The target was a response regulator from Dadabacteria bacterium.

Target sequence: MRTSRKTICVVADDVFFSSKIENTAKDLDIGVIKVKNREELPDKIEGKTIDLVIIDLASRKIDAEKVFTKLKNSKKHGKVFCIGYLPHVERELADKFKEKGVDLVIPRSKFSREMSAIIKENLKQQ

Starting nanobody (VHH), numbered sequentially along the chain: QVQLVESGGGLVQAEGSLRLSCLVSGDVKDINFMGWYRQAPGKQREFVARIVGTDNIRYADSVRGRFTISKDNSKKTLYLQMGSLQPEDTAVYYCRLLAWDDYWGQGTQVTVSS

Modelled complex:
């Protein structure tokens, strides 16, 4: 119990929205690992238990497809539940990521309105 | 045109069982993320269970061990098998499909008598 604090991995470069995710996680007593590019992903999550992954699928600086593919191919982290968010207008990009196997793809506005519930409902249970 | 229709609610004695069904009708391809929620009188709607894909299942602590969620993708039907029912389980139960669009059913009443 004491050592079972959950940790989420947030793949985003947008400070405003990712800060909302971090603050929500803090209120839930959940640790956050923020990843800003594919190259730092292995070093930041290697050897760690990750209980949820959240990806900005429309990031201008992060190639979300390559990050997701790298996560999915990991023996340790490939089965971690992955939430992708993006602007409501990006329906075609959302469909692309659903087809690639992102577990939940939702509009940023919906994620923002229900963030605490969505995180709690999809965080890995023990 | 996408509709979620719950059925199987009713009046049941404490310690009894019920099975809820939720039929997804209409032209929808993505029924991957589905769940059950409930709302008791005077309370906010609360999470009960959800299923993603074939085996990614999550339960609220209050129902774990008593309820079982399942889905038949070929029938586009979500199920909730409820066992060991208690008066505290009395609520309107709602089916949810969380895709790009968010769909809710109209709800089915479950009443557990003491």
């Amino acid at each position: 119990m004491r050592t079972s604090r959950k940790t989420i991995c947030v793949v985003a470069d947008d400070v405003f929205f990712s800060s909302k995710i971090e603050n929500t996680a803090k209120d839930l007593d959940i640790g956050v690992i923020k990843v800003k590019n594919r190259e730092e992903l292995p070093d930041k999550i290697e050897g760690k238990t990750i209980d949820l992954v959240i990806i900005d699928l429309a990031s201008r600086k992060i190639d979300a497809e390559k990050v997701f593919t790298k996560l999915k191919n990991s023996k340790k982290h490939g089965k971690v539940f992955c939430i992708g968010y993006l602007p409501h207008v990006e329906r075609e990009l959302a469909d692309k990521f659903k087809e690639k196997g992102v577990d939940l793809v939702i509009p940023r506005s919906k994620f923002s309105r229900e963030m605490s519930a969505i995180i709690k409902e999809n965080l890995k249970q023990q | 045109q996408v509709q979620l229709v719950e059925s199987g609610g009713g009046l049941v004695q404490a310690e009894g069982s019920l099975r809820l069904s939720c039929l997804v009708s209409g032209d929808v391809k993505d029924i991957n993320f589905m769940g059950w929620y409930r709302q008791a009188p005077g309370k906010q709607r609360e999470f009960v269970a959800r299923i993603v894909g074939t085996d990614n299942i999550r339960y609220a602590d209050s129902v774990r061990g008593r309820f079982t969620i399942s889905k038949d993708n070929s029938k586009k039907t979500l199920y909730l098998q409820m066992g060991s029912l208690q008066p505290e389980d009395t609520a309107v139960y709602y089916c949810r499909l969380l895709a790009w669009d968010d769909y809710w059913g109209q709800g089915t009443q479950v009443t557990v008598s003491s």

All structures and outcomes below were computed from models of the binding interface, and none was measured.

Round 1 combined Phe33Pro in CDR1 with Arg58Lys in CDR2, and the pair likely lost on binding against the baseline, the starting nanobody. Phe33 had packed against target Phe81, Leu104 and Asn122, whereas proline only grazed Lys98, Asp103 and Leu104. Lys58 kept several of arginine's contacts but lacked its hydrogen bonds to target Gln125 and the Glu121 backbone. Either loss could have contributed.

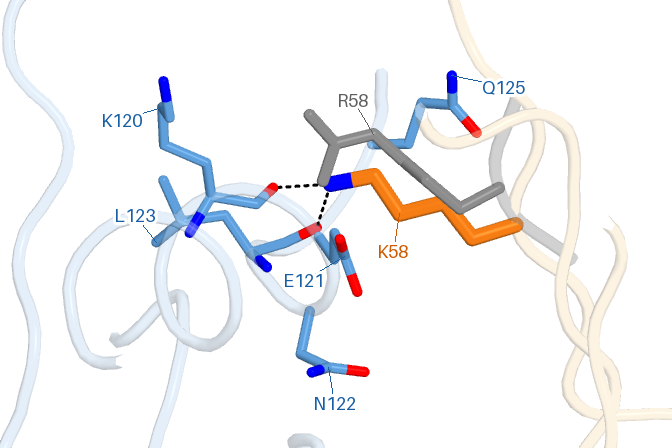
Arg58Lys near target Lys120, Glu121, Asn122, Leu123 and Gln125, with the old side chain gray, the new one orange and target residues blue. Dashes in these pictures mark polar contacts in a single prediction; only those that persist from model to model count as bonds in the text.

In round 2, the CDR2 substitutions Arg50Ile and Tyr59Leu were predicted to make the nanobody bind far worse. Ile50 rested against target Glu121 but could not reproduce arginine's hydrogen bond to Asn122. Position 59 bonded to target Gln125 through its backbone before and after. This pointed toward position 50, although the effects were not separated.

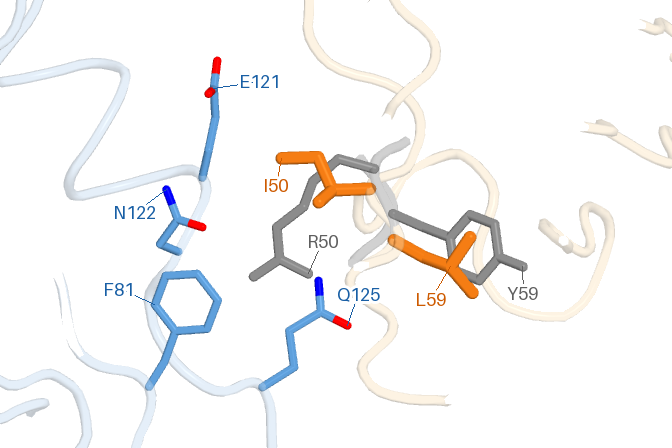
Arg50Ile and Tyr59Leu with target Phe81, Glu121, Asn122 and Gln125.

Computationally, the round 3 binder carrying Val52Ala in CDR2 compared favorably with the baseline and replaced it. Alanine still packed against Phe81 in a target loop, and binder Arg50 now did so too, while Arg58 lost contact with target Glu121. The smaller side chain may have let Phe81 settle closer to CDR2.

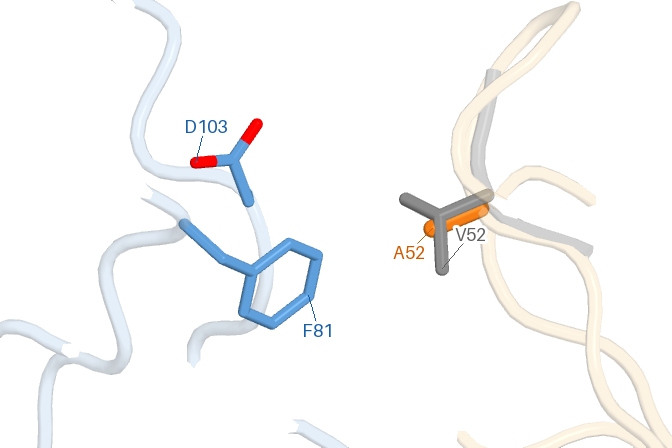
Val52Ala with target Phe81 and Asp103.

Against this baseline, Asp30Asn in round 4 likely weakened binding. Asp30 in CDR1 had formed a salt bridge with Lys98 on a target helix, and asparagine held no lasting contact. Because the two side chains are similar in size, the missing negative charge was the probable cause.

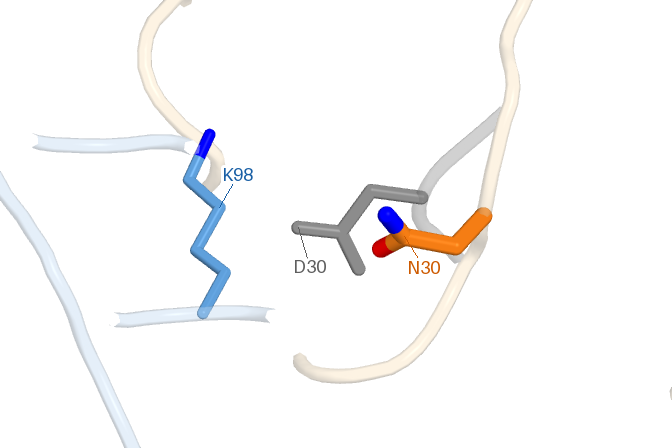
Asp30Asn with target Lys98.

In round 5, Phe33Tyr was predicted to improve binding and was carried forward. The ring kept its packing against target Phe81, Leu104 and Asn122, while the added hydroxyl allowed a hydrogen bond to Asn122. Tyrosine appeared to suit a patch where hydrophobic side chains adjoined a polar amide.

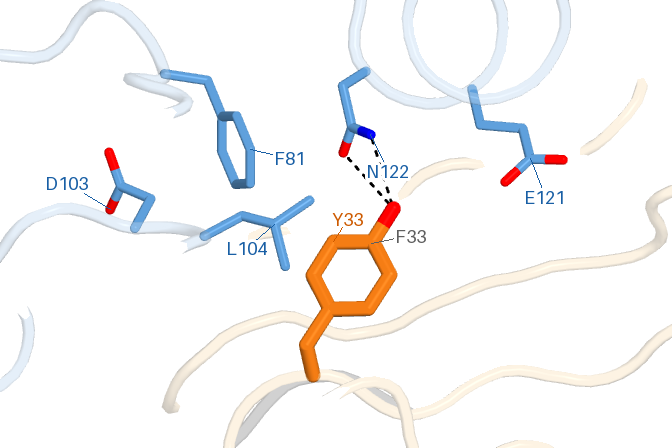
Phe33Tyr with target Phe81, Asp103, Leu104, Glu121 and Asn122.

The round 6 binder, carrying Ile31Leu in CDR1, bound comparably to the baseline in the models, and Ile31 was retained. Neither isomer made sustained contact with the target, consistent with the unchanged outcome.

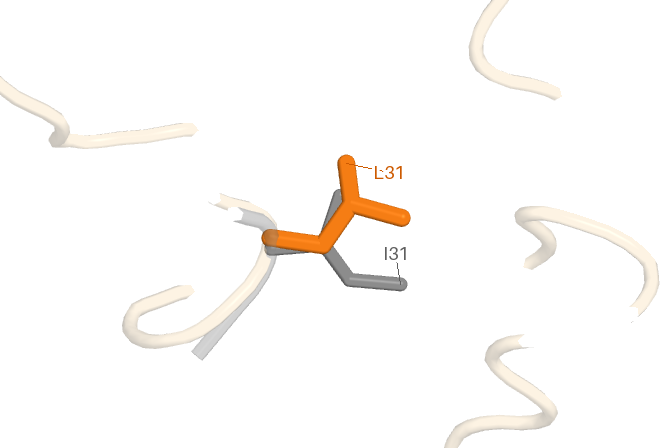
Ile31Leu, with no target residue close enough to be drawn.

Round 7 introduced Arg96Trp in CDR3, which likely lost by a wide margin on binding. Arg96 had formed a salt bridge with target Glu114, despite lying near the like charge of Lys110. The variant could not be placed reliably on the target, so its contacts were unknown. A bulky, neutral ring plausibly fitted this charged helical surface poorly.

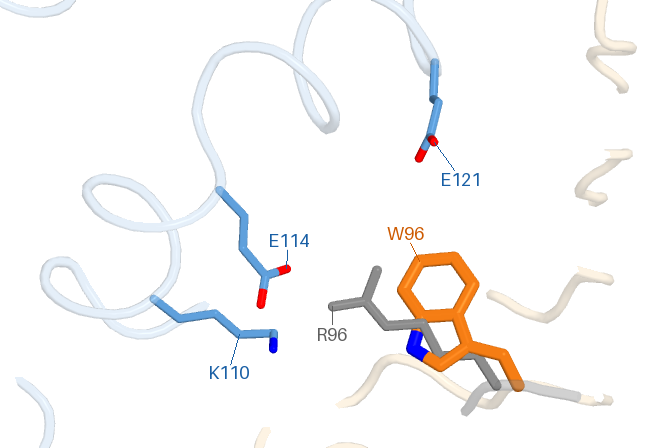
Arg96Trp with target Lys110, Glu114 and Glu121.

In round 8, Ile57Pro in CDR2 left predicted binding about the same and was not kept. Isoleucine had only brushed target Gln125, and proline made no persistent contact. Nearby, binder Asp55 took over from Asn56 in packing against target Phe81, suggesting that the loop could adjust at little cost.

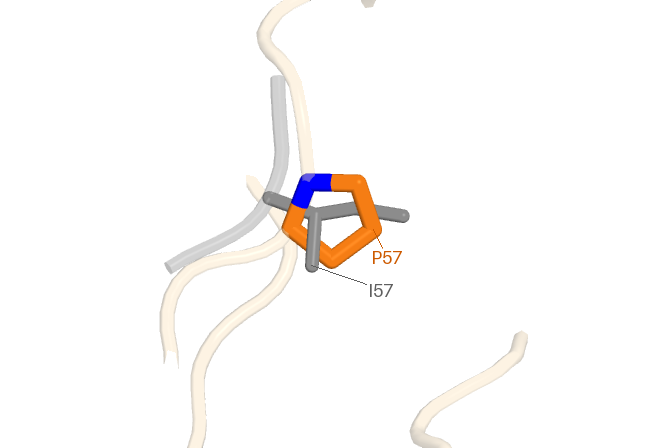
Ile57Pro, with no target residue near enough to be shown.

Computationally, the round 9 binder carrying Arg50Met compared very unfavorably with the baseline. Arginine had packed against target Phe81 and hydrogen-bonded to Asn122, while methionine made only glancing contact with Glu121 and Asn122. A long, flexible side chain was apparently insufficient without the guanidinium group.

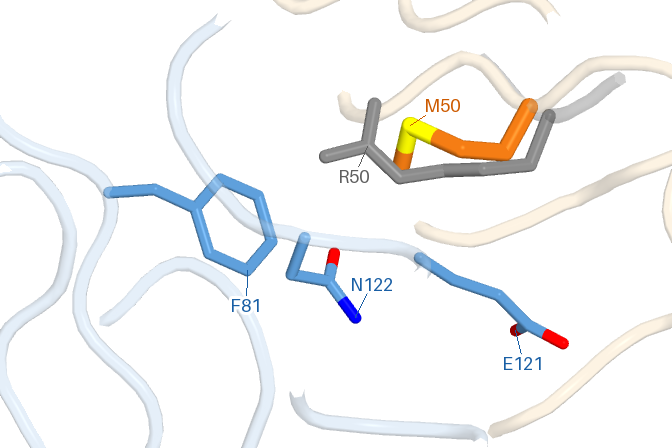
Arg50Met with target Phe81, Glu121 and Asn122.

Against the baseline, Asp102Thr in round 10 likely lost on binding. Asp102 in CDR3 had packed against target Lys110 and formed a salt bridge with it, and threonine offered a neutral hydrogen bond instead. The charge pair seemed to be worth more than relief from the like charge of target Glu114.

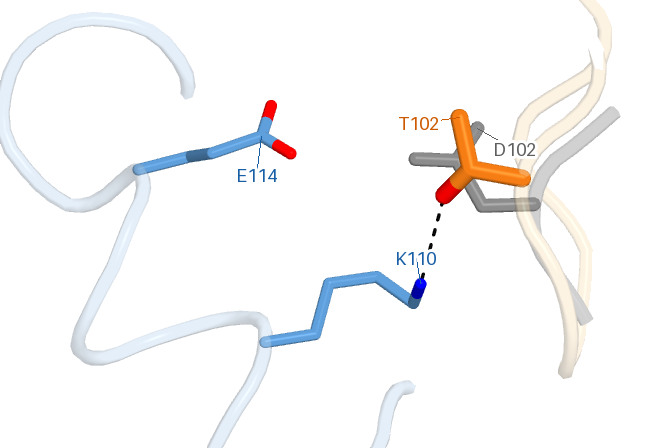
Asp102Thr with target Lys110 and Glu114.

In round 11, Tyr33Lys and Arg50Leu together were predicted to make binding far worse. Both original residues had packed against target Phe81 and hydrogen-bonded to Asn122. Modelling gave no dependable arrangement of the new complex. Removing both partners of this patch may have been responsible, but their shares could not be resolved.

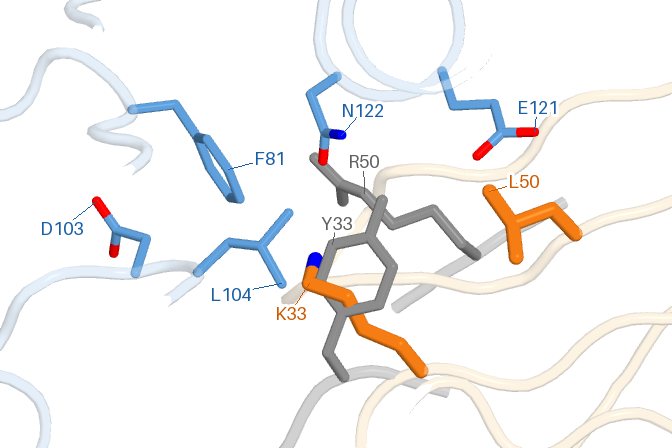
Tyr33Lys and Arg50Leu with target Phe81, Asp103, Leu104, Glu121 and Asn122.

The round 12 binder, carrying Asn32His in CDR1, was computed to bind much like the baseline, which stayed in place. Asparagine had lacked a stable contact, and histidine hydrogen-bonded to the backbone of target Asp103. The added bond brought no evident benefit, perhaps because it merely replaced one with water.

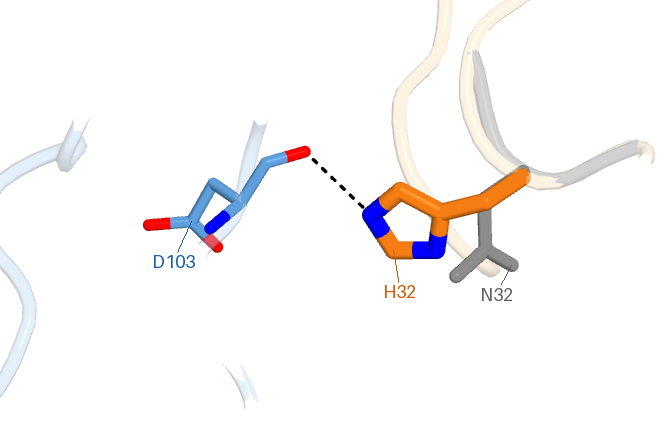
Asn32His with target Asp103.

Round 13 paired Tyr33Gly with Asn56Leu in CDR2, and the pair likely lost heavily on binding. Glycine gave up all of tyrosine's contacts, and binder Arg50 shifted its packing from target Phe81 to Asn122. Leu56 lay against Phe81 as asparagine had. Loss of the ring was the more plausible cause, though neither substitution was tested alone.

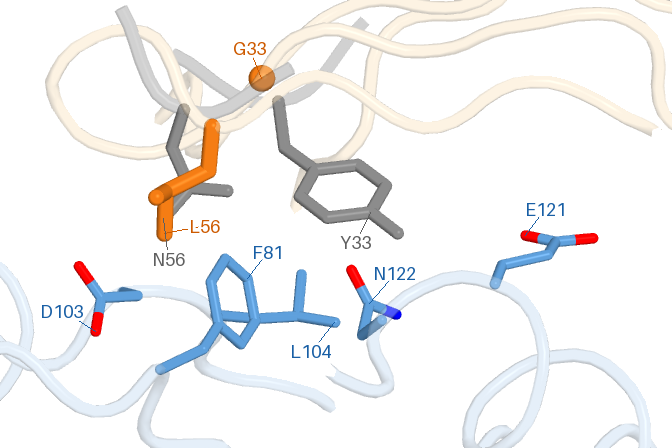
Tyr33Gly and Asn56Leu with target Phe81, Asp103, Leu104, Glu121 and Asn122.

In round 14, Arg50Leu alone was predicted to make the nanobody bind worse. Like methionine, leucine only skimmed target Glu121 and Asn122, losing the Phe81 packing and the hydrogen bond. Binder Asn56 and Arg58 formed new hydrogen bonds to Asn122, which may explain why the penalty was smaller than with methionine.

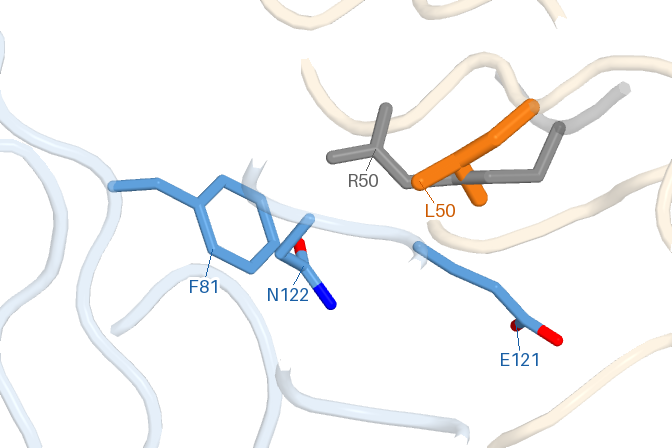
Arg50Leu with target Phe81, Glu121 and Asn122.

Computationally, the round 15 binder carrying Arg58Lys and Asp102Gly bound far less favorably than the baseline. Lys58 preserved arginine's contacts with target Gln125 and the Leu123 backbone, and also reached Lys120 and Glu121. Gly102 lost the salt bridge and scarcely met target Lys110. That loss echoed round 10, although a cost from Lys58 could not be excluded.

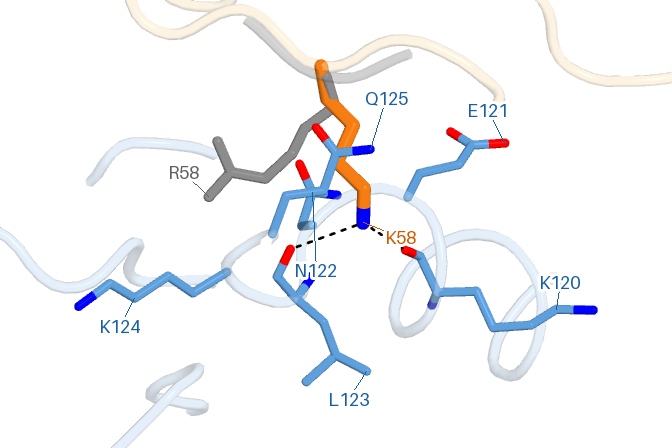
Arg58Lys with target Lys120, Glu121, Asn122, Leu123, Lys124 and Gln125.

Against the baseline, Arg58His in round 16 likely tied on binding and was not adopted. Histidine hydrogen-bonded to the backbone of target Glu121 instead of Leu123, and packed along Glu121, Asn122, Leu123 and Gln125. This stretch near the target's C-terminus seemed to accept more than one polar arrangement.

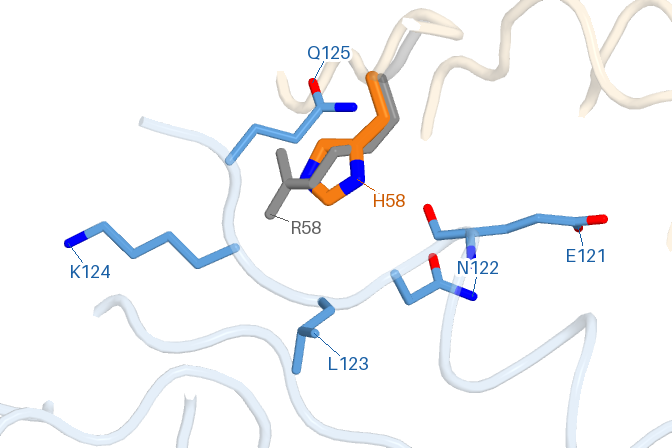
Arg58His with target Glu121, Asn122, Leu123, Lys124 and Gln125.

In round 17, the CDR3 substitutions Ala99Gly and Trp100Leu were predicted to improve binding and entered the baseline. Position 99 touched the target only lightly before and after. Leu100 kept tryptophan's packing against target His88, Arg91, Ala94 and Pro107 but no longer packed on Leu86, Pro87, Val105 or Ile106. Its backbone instead hydrogen-bonded to that of Val105, in a target strand, and binder Lys29 gained a salt bridge with target Asp95. A smaller side chain beside a flexible glycine may have let the loop approach the strand, but neither substitution could be credited alone.

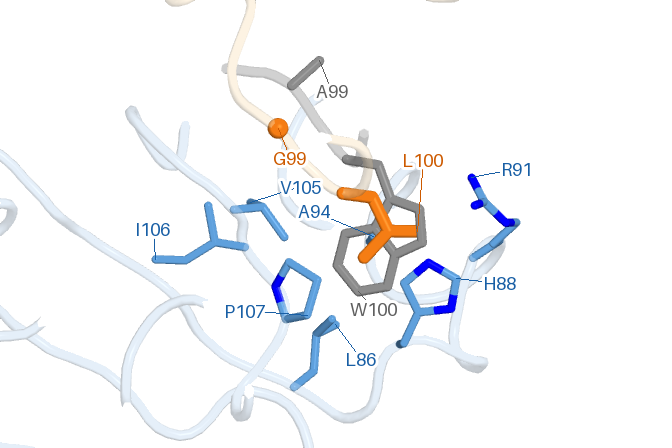
Ala99Gly and Trp100Leu with target Leu86, His88, Arg91, Ala94, Val105, Ile106 and Pro107.

The best design carried Phe33Tyr, Val52Ala, Ala99Gly and Trp100Leu. It was predicted to bind far better than the starting nanobody, with a confidently modelled interface.

Final sequence: QVQLVESGGGLVQAEGSLRLSCLVSGDVKDINYMGWYRQAPGKQREFVARIAGTDNIRYADSVRGRFTISKDNSKKTLYLQMGSLQPEDTAVYYCRLLGLDDYWGQGTQVTVSS

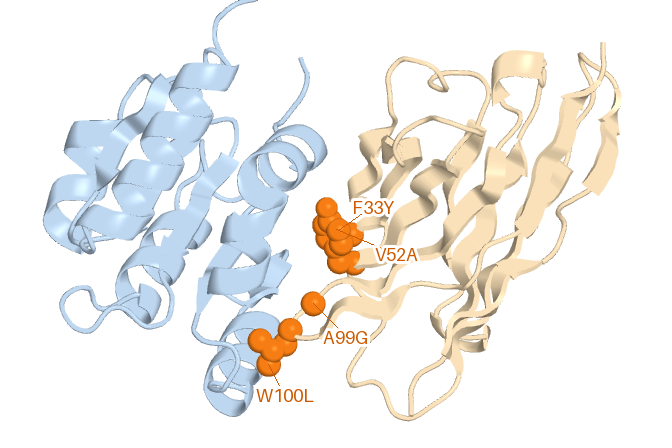
The whole final complex, with the target pale blue, the binder pale orange and side chains that differ from the start as orange spheres.

Overall, the predictions favored a binder that met target Phe81, Leu104 and Asn122 with both packing and hydrogen bonding, through tyrosine at position 33, arginine at 50 and a small alanine at 52. They also favored complementary charges, with binder Asp30 facing target Lys98, Arg96 facing Glu114 and Asp102 facing Lys110. In CDR3, Gly99 and Leu100 were preferred as a pair, with a backbone bond to target Val105. Further contacts in the final model, not tested by substitution, joined binder Tyr37 and Phe47 to target Glu121, Leu98 to Leu104 and Ile106, Lys29 to Asp95, and Asp101 to Arg91.

Binder positions 31, 32, 57 and 58 tolerated the single substitutions tried, without predicted gain. The predictions argued against nonpolar replacements for Arg50, against neutral residues at 30, 96 or 102, and, on the evidence of paired substitutions only, against removing the aromatic ring at 33.